# A nanobody interface with profilin-1

The target is profilin-1 (pfn-1) from Caenorhabditis elegans.

Target sequence: MSGWNAYIDTMTAAAPSIKRCAIVGAADGSVWARTEADNVFKASEEELKTFVALFNDVTQVPAKGADIEGVHYVVPRTEESLIFGKKENTGFFAVKTKSAVLIAVYEGPNEVAAQVRKAVESMQTYLNNAGY

Starting nanobody, numbered sequentially along the chain: EVQLVESGGGLVQPGGSLTLSCAASGFTFDDYALAWYRQAPGKKRELVAGISSGGDTVYMDSVKGRFTISRDNAKNSVYLQMNSLRAEDTAVYYCAAPKPPYEGYGFDYWGQGTLVTVSS

All structures and changes in binding described here are computed, not measured.

## CDR3 position 102 and CDR2 position 58

Compared with the starting nanobody, the Ala97Thr/Tyr102Pro mutant is predicted to bind equally poorly. Both mutations lie in CDR3, where one adds a branched polar side chain and the other replaces an aromatic residue with a rigid proline. Neither sequence can be placed reliably on the target, so there are no contacts to compare, and the start remains the working design.

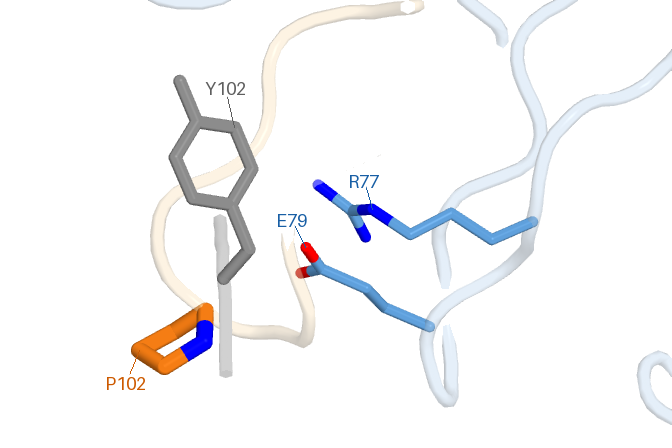
Binder Tyr102Pro with target Arg77 and Glu79, showing the old side chain in gray, the new one in orange and target residues in blue. Throughout, dashed lines are the polar contacts of just the one model drawn; only those that persist from model to model count as bonds in the text.

Asp30Asn/Gly55Asp/Tyr102Pro is expected to leave affinity as poor as before. This mutant combines the same proline with the removal of a negative charge from CDR1 and the addition of one to CDR2. Its position on the target is still uncertain, and the mutations are dropped.

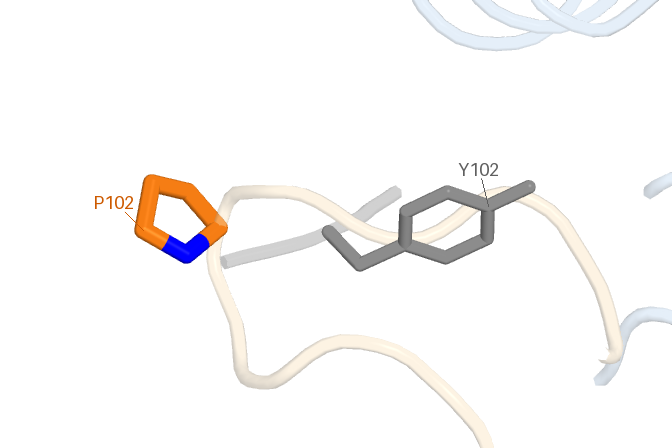
Binder Tyr102Pro, with the old binder overlaid on the new pose and no target residue near enough to draw.

Predicted affinity following Val58Ile/Tyr102Pro turns out far higher, and this mutant becomes the working design. A defined complex now emerges, in which Ile58 of CDR2 rests against target Val74 and the backbone of binder Pro102 hydrogen bonds to target Arg117. Isoleucine offers more nonpolar surface to the target's valine, while proline may hold CDR3 in a useful shape. The proline was not enough in the earlier combinations and the isoleucine is untested alone, so the gain belongs to the pair.

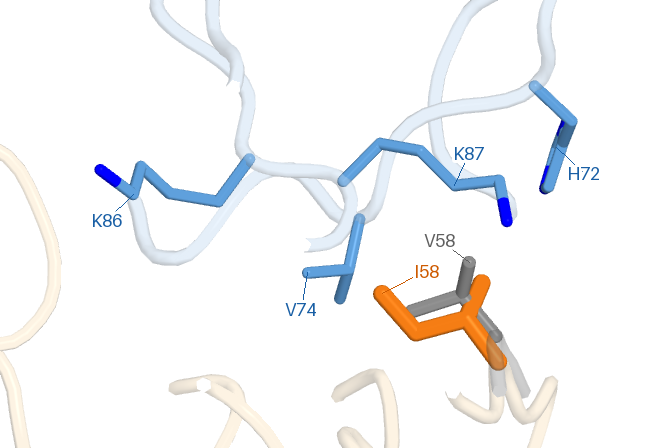
Binder Val58Ile with target His72, Val74, Lys86 and Lys87.

The modelled effect of Ile58Val/Pro102Asp on binding is detrimental. The complex becomes uncertain, and with it the contacts to target Val74 and Arg117. Aspartate might seem a natural partner for that arginine, but the existing bond uses the binder's backbone, so loop shape may matter more than charge. The simultaneous change at position 58 keeps the cause open.

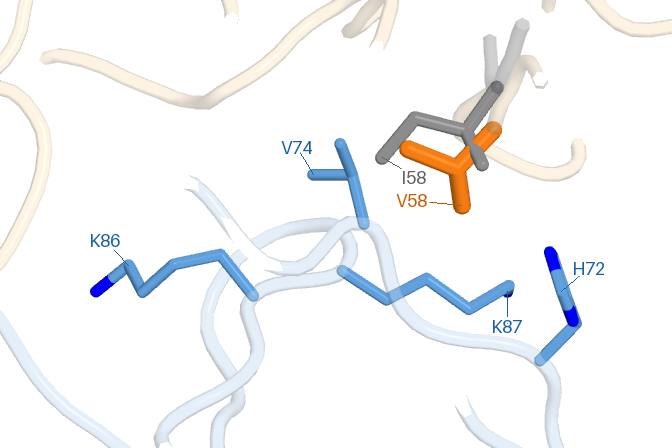
Binder Ile58Val, from the Ile58Val/Pro102Asp mutant, with target His72, Val74, Lys86 and Lys87.

Against the working design, Ile58Val/Pro102Thr is predicted to bind far worse. The side chain facing target Val74 is shortened again, and the residue bonded to target Arg117 loses the ring that restrains its backbone. No dependable binding mode remains. At least in the company of Val58, threonine does not reproduce what the isoleucine and proline achieve together.

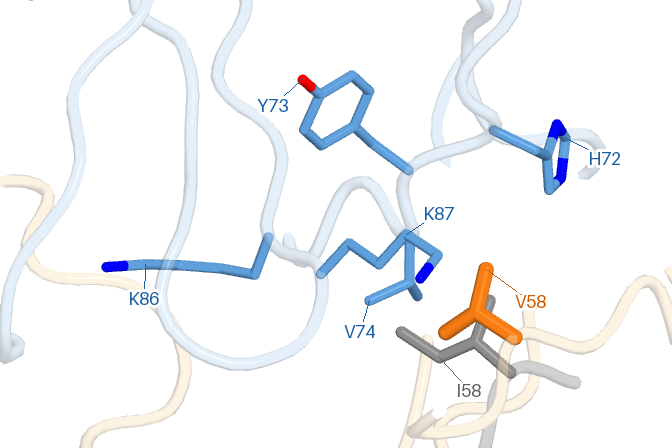
Binder Ile58Val, from the Ile58Val/Pro102Thr mutant, with target His72, Tyr73, Val74, Lys86 and Lys87.

Ile58Val/Glu103Ser/Gly104Asp is expected to lower affinity sharply. In the working design, the backbones of CDR3 residues Glu103 and Gly104 hydrogen bond to target Arg77 and Arg117, respectively. The mutant keeps Pro102 but has no clear placement. Glycine permits backbone angles that are difficult for other residues, so replacing it could distort the loop. Because this mutant and the previous two all contain Ile58Val, none isolates a CDR3 mutation, and none is carried forward.

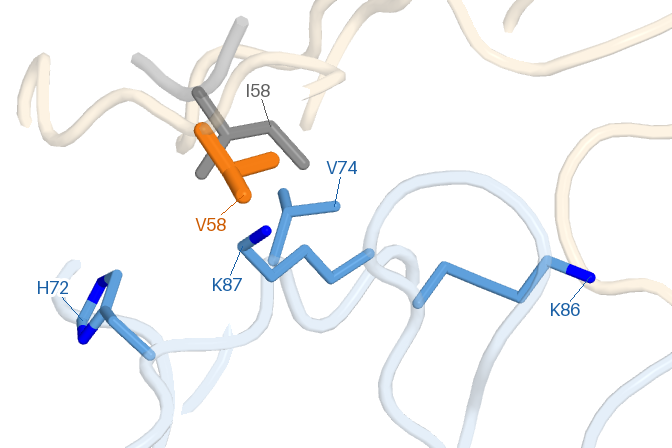
Binder Ile58Val, from the Ile58Val/Glu103Ser/Gly104Asp mutant, with target His72, Val74, Lys86 and Lys87.

## CDR2 and the target helix at Pro62 to Lys64

With Ser53Pro, predicted affinity turns out far lower. Binder Ser53 makes a backbone-to-backbone hydrogen bond with target Pro62, and its side chain bonds to the backbone of target Pro62 and Ala63. Proline has neither an amide hydrogen nor a hydroxyl, so it cannot act as a donor. That loss plausibly explains why the mutant no longer settles on the target, and the serine stays.

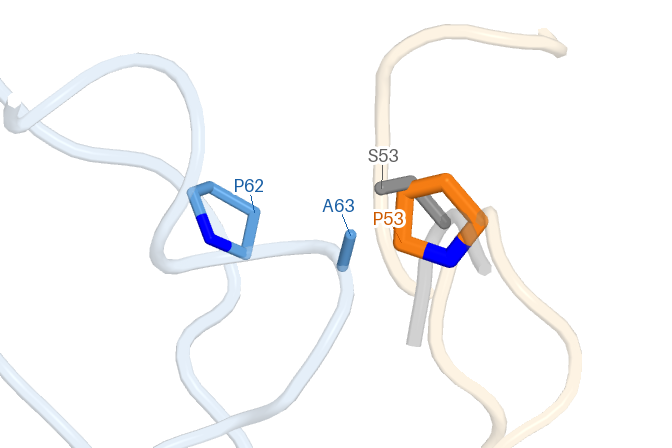
Binder Ser53Pro with target Pro62 and Ala63.

The computed effect of Ser52Gly/Gly55Asp is strongly favorable, and both CDR2 mutations join the working design. The mutated residues themselves do not explain it. Binder Ser52 lies against target Ala63 and bonds to its backbone, whereas Gly52 only grazes target Pro62 and Val74. Position 55 has just a faint contact with target Ala63 before and after.

The new contacts appear next door, where binder Ser53 settles against target Pro62 and binder Asp56 against target Lys64 and His72. Removing a side chain may let the loop sit closer to the helix, and the added negative charge may suit the nearby lysine. The two contributions cannot be separated here.

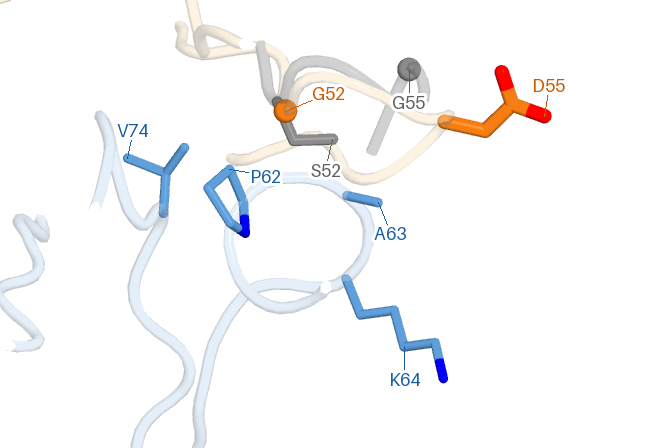
Binder Ser52Gly/Gly55Asp with target Pro62, Ala63, Lys64 and Val74.

## Along the target's strands and the neighboring helix

Relative to this working design, Gly106Met is predicted to bind far worse. Gly106 of CDR3 makes only light contact with target Pro76, Phe84 and Lys86, a partly nonpolar patch that might appear to welcome methionine. The mutant, however, cannot be positioned with confidence. There may be no room for a long side chain, or the loop may depend on glycine's flexibility.

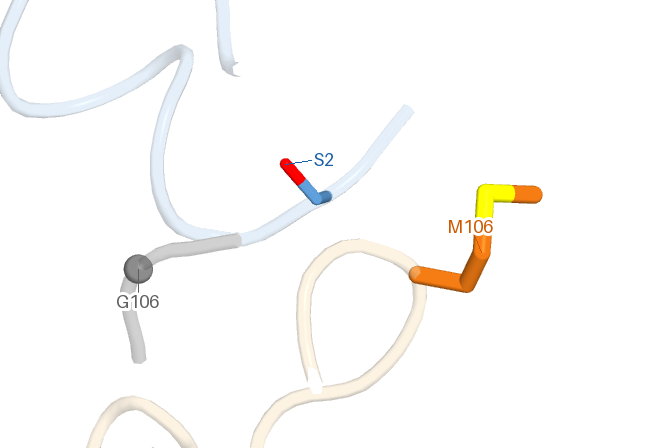
Binder Gly106Met with target Ser2, with the old binder overlaid on the new pose.

Ser53Thr in CDR2 is expected to lower affinity and is not kept. Threonine retains the hydrogen bonds to target Pro62 and Ala63, as well as the close contact with Pro62, but more distant contacts shift. Binder Ile58 gains contact with target His72, and target Lys87 gains a hydrogen bond to the backbone of binder Tyr59 and a salt bridge with binder Asp61.

Meanwhile, binder Pro101 parts from target Glu79, and binder Asp108 loses its hydrogen bond to target Asn110. The extra methyl group may tilt the nanobody, costing more at CDR3 than it returns elsewhere.

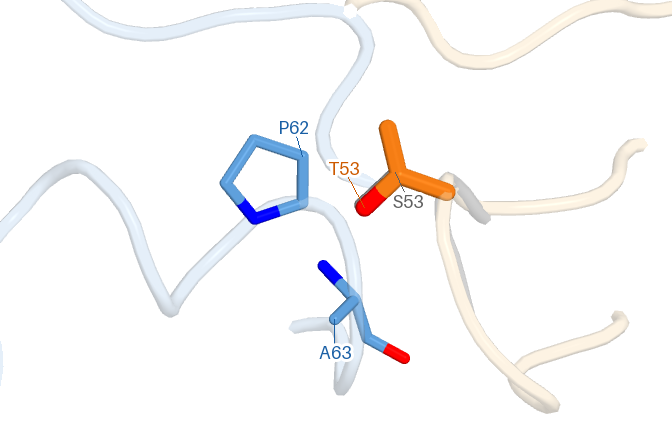
Binder Ser53Thr with target Pro62 and Ala63.

Predicted affinity after Asp31Ile/Ile58Val is slightly higher, making this the working design. Position 31 in CDR1 only brushes target Pro62, whether aspartate or isoleucine. Binder Ile58 contacts target Val74 and Lys87, and the smaller Val58 extends that patch to target His72 and Tyr73. The bonds from binder Tyr59 and Asp61 to target Lys87 also appear, this time without the CDR3 losses.

Valine may let this part of the binder lie closer to the target strand, although the small gain cannot be assigned to either mutation alone. Val58 is evidently acceptable in this background, despite its presence in earlier mutants with poor predictions.

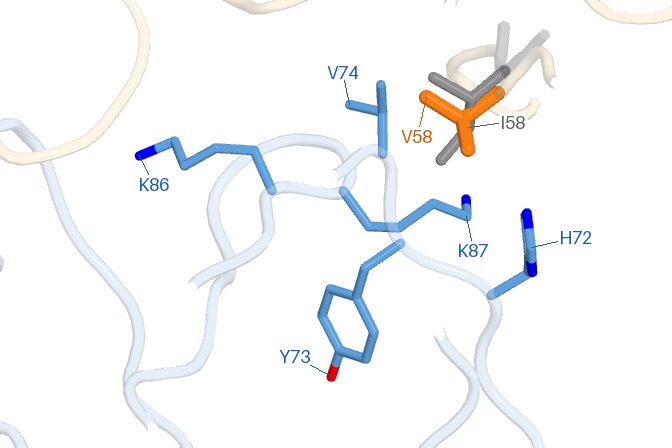
Binder Ile58Val with target His72, Tyr73, Val74, Lys86 and Lys87.

## Side chains across CDR2 and CDR3

The modelled effect of Gly54Ala/Pro100Glu is roughly neutral. In CDR2, alanine turns a glancing contact with target Ala63 into a closer one. In CDR3, glutamate stays at the fringe of target Arg77, as proline does, and forms no salt bridge. The added contact brings no clear benefit to the pair, and the working design is unchanged.

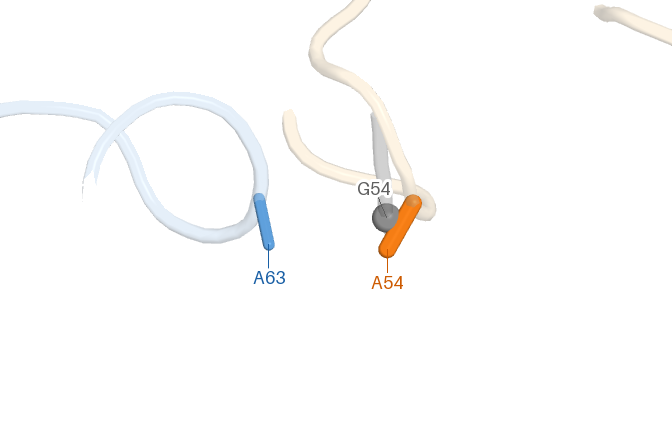
Binder Gly54Ala with target Ala63.

Set beside the working design, Ile51Val is predicted to be about equivalent and is not adopted. This CDR2 position makes only marginal contact with target Val74 in either form. Trimming a nonpolar side chain that contributes so little to the interface probably leaves the fit undisturbed.

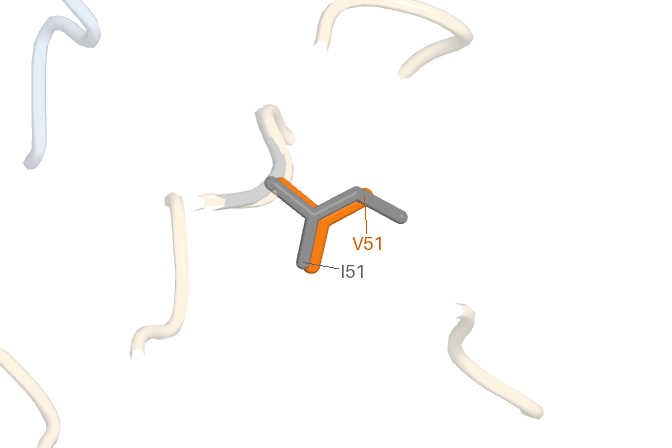
Binder Ile51Val, with no target residue near enough to draw.

Ser53Tyr/Tyr105Met/Phe107His is expected to reduce affinity greatly, and it leaves the binding mode unresolved. Tyrosine puts a bulky ring where binder Ser53 bonds to target Pro62 and Ala63. Methionine replaces the ring of Tyr105, which lies on target Ala113, Ala114 and Arg117. Histidine is smaller and more polar than Phe107, which sits against target Val74, Pro76 and Lys86. Any of these changes could be responsible, and all are discarded.

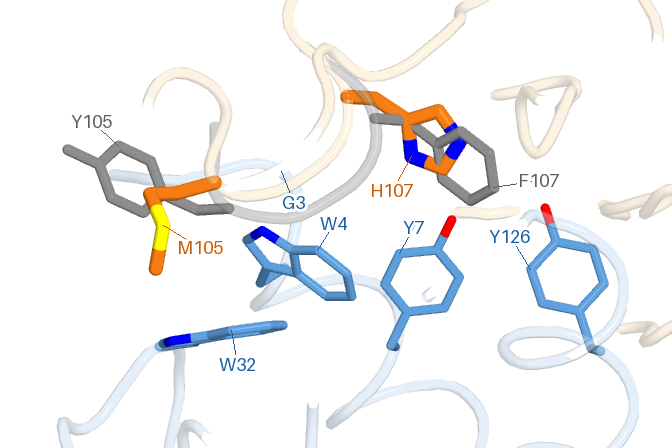
Binder Tyr105Met/Phe107His with target Gly3, Trp4, Tyr7, Trp32 and Tyr126, with the old binder overlaid on the new pose.

Following Pro100Glu alone, computed affinity is essentially unchanged, so the proline stays. The CDR3 glutamate again only skims target Arg77, and a new backbone-to-backbone hydrogen bond between binder Asp56 and target Ala63 brings no evident advantage. Placing opposite charges near each other does not guarantee a useful pairing. The result also suggests that Gly54Ala has little effect in the earlier double mutant.

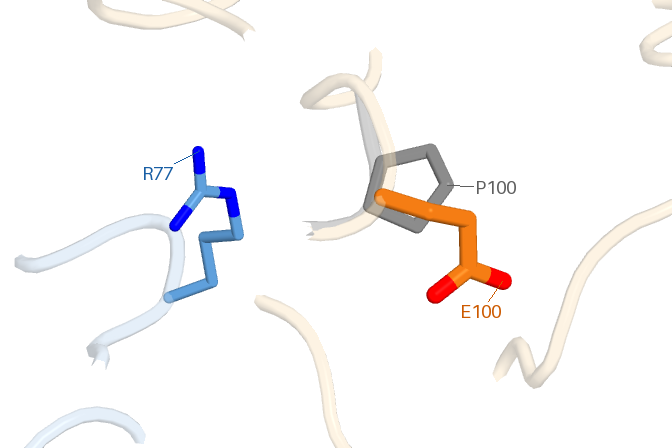
Binder Pro100Glu with target Arg77.

## The whole interface

The best design overall carries Asp31Ile/Ser52Gly/Gly55Asp/Tyr102Pro, with position 58 back at its original valine. It has a confidently modelled interface and is predicted to bind far better than the start.

Final sequence: EVQLVESGGGLVQPGGSLTLSCAASGFTFDIYALAWYRQAPGKKRELVAGIGSGDDTVYMDSVKGRFTISRDNAKNSVYLQMNSLRAEDTAVYYCAAPKPPPEGYGFDYWGQGTLVTVSS

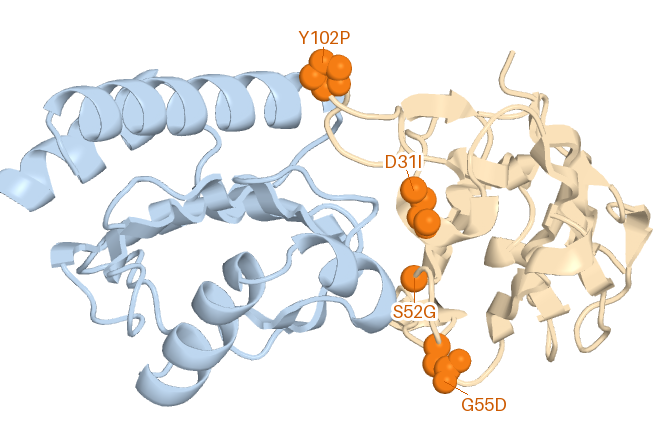
The final complex, with the target in pale blue, the binder in pale orange and side chains that differ from the start as orange spheres.

At the target helix spanning Pro62 to Lys64, the predictions favor a small hydrogen bond donor at binder position 53. Serine outperforms both proline and the closely related threonine. Gly52 and Asp55 are favored together, with binder Asp56 lying against target Lys64 and hydrogen bonding to target His72.

Across the target's strands and adjoining loops, the favored design presents nonpolar side chains. A branched aliphatic residue at binder position 58 and the ring of Phe107 meet target Val74, while binder Ala33 and Pro98 meet target Pro76. The nanobody framework adds Leu47 and Met60 against target Glu88, and the acidic Asp61 against target Lys87.

In CDR3, the predictions favor a loop that offers its backbone to the target's arginines: binder Lys99 and Glu103 to Arg77, and binder Pro102 and Gly104 to Arg117. The favored loop also keeps the aromatic Tyr105 on the target helix, glycine at position 106, and Asp108 within bonding distance of target Asn110.

The substitutions tried at binder positions 51, 54 and 100 make little predicted difference. The predictions argue against proline or added bulk at position 53 and a long side chain at position 106. With less certainty, because those mutations come in combinations, they also argue against disturbing Pro102 to Gly104 or replacing Tyr105 and Phe107.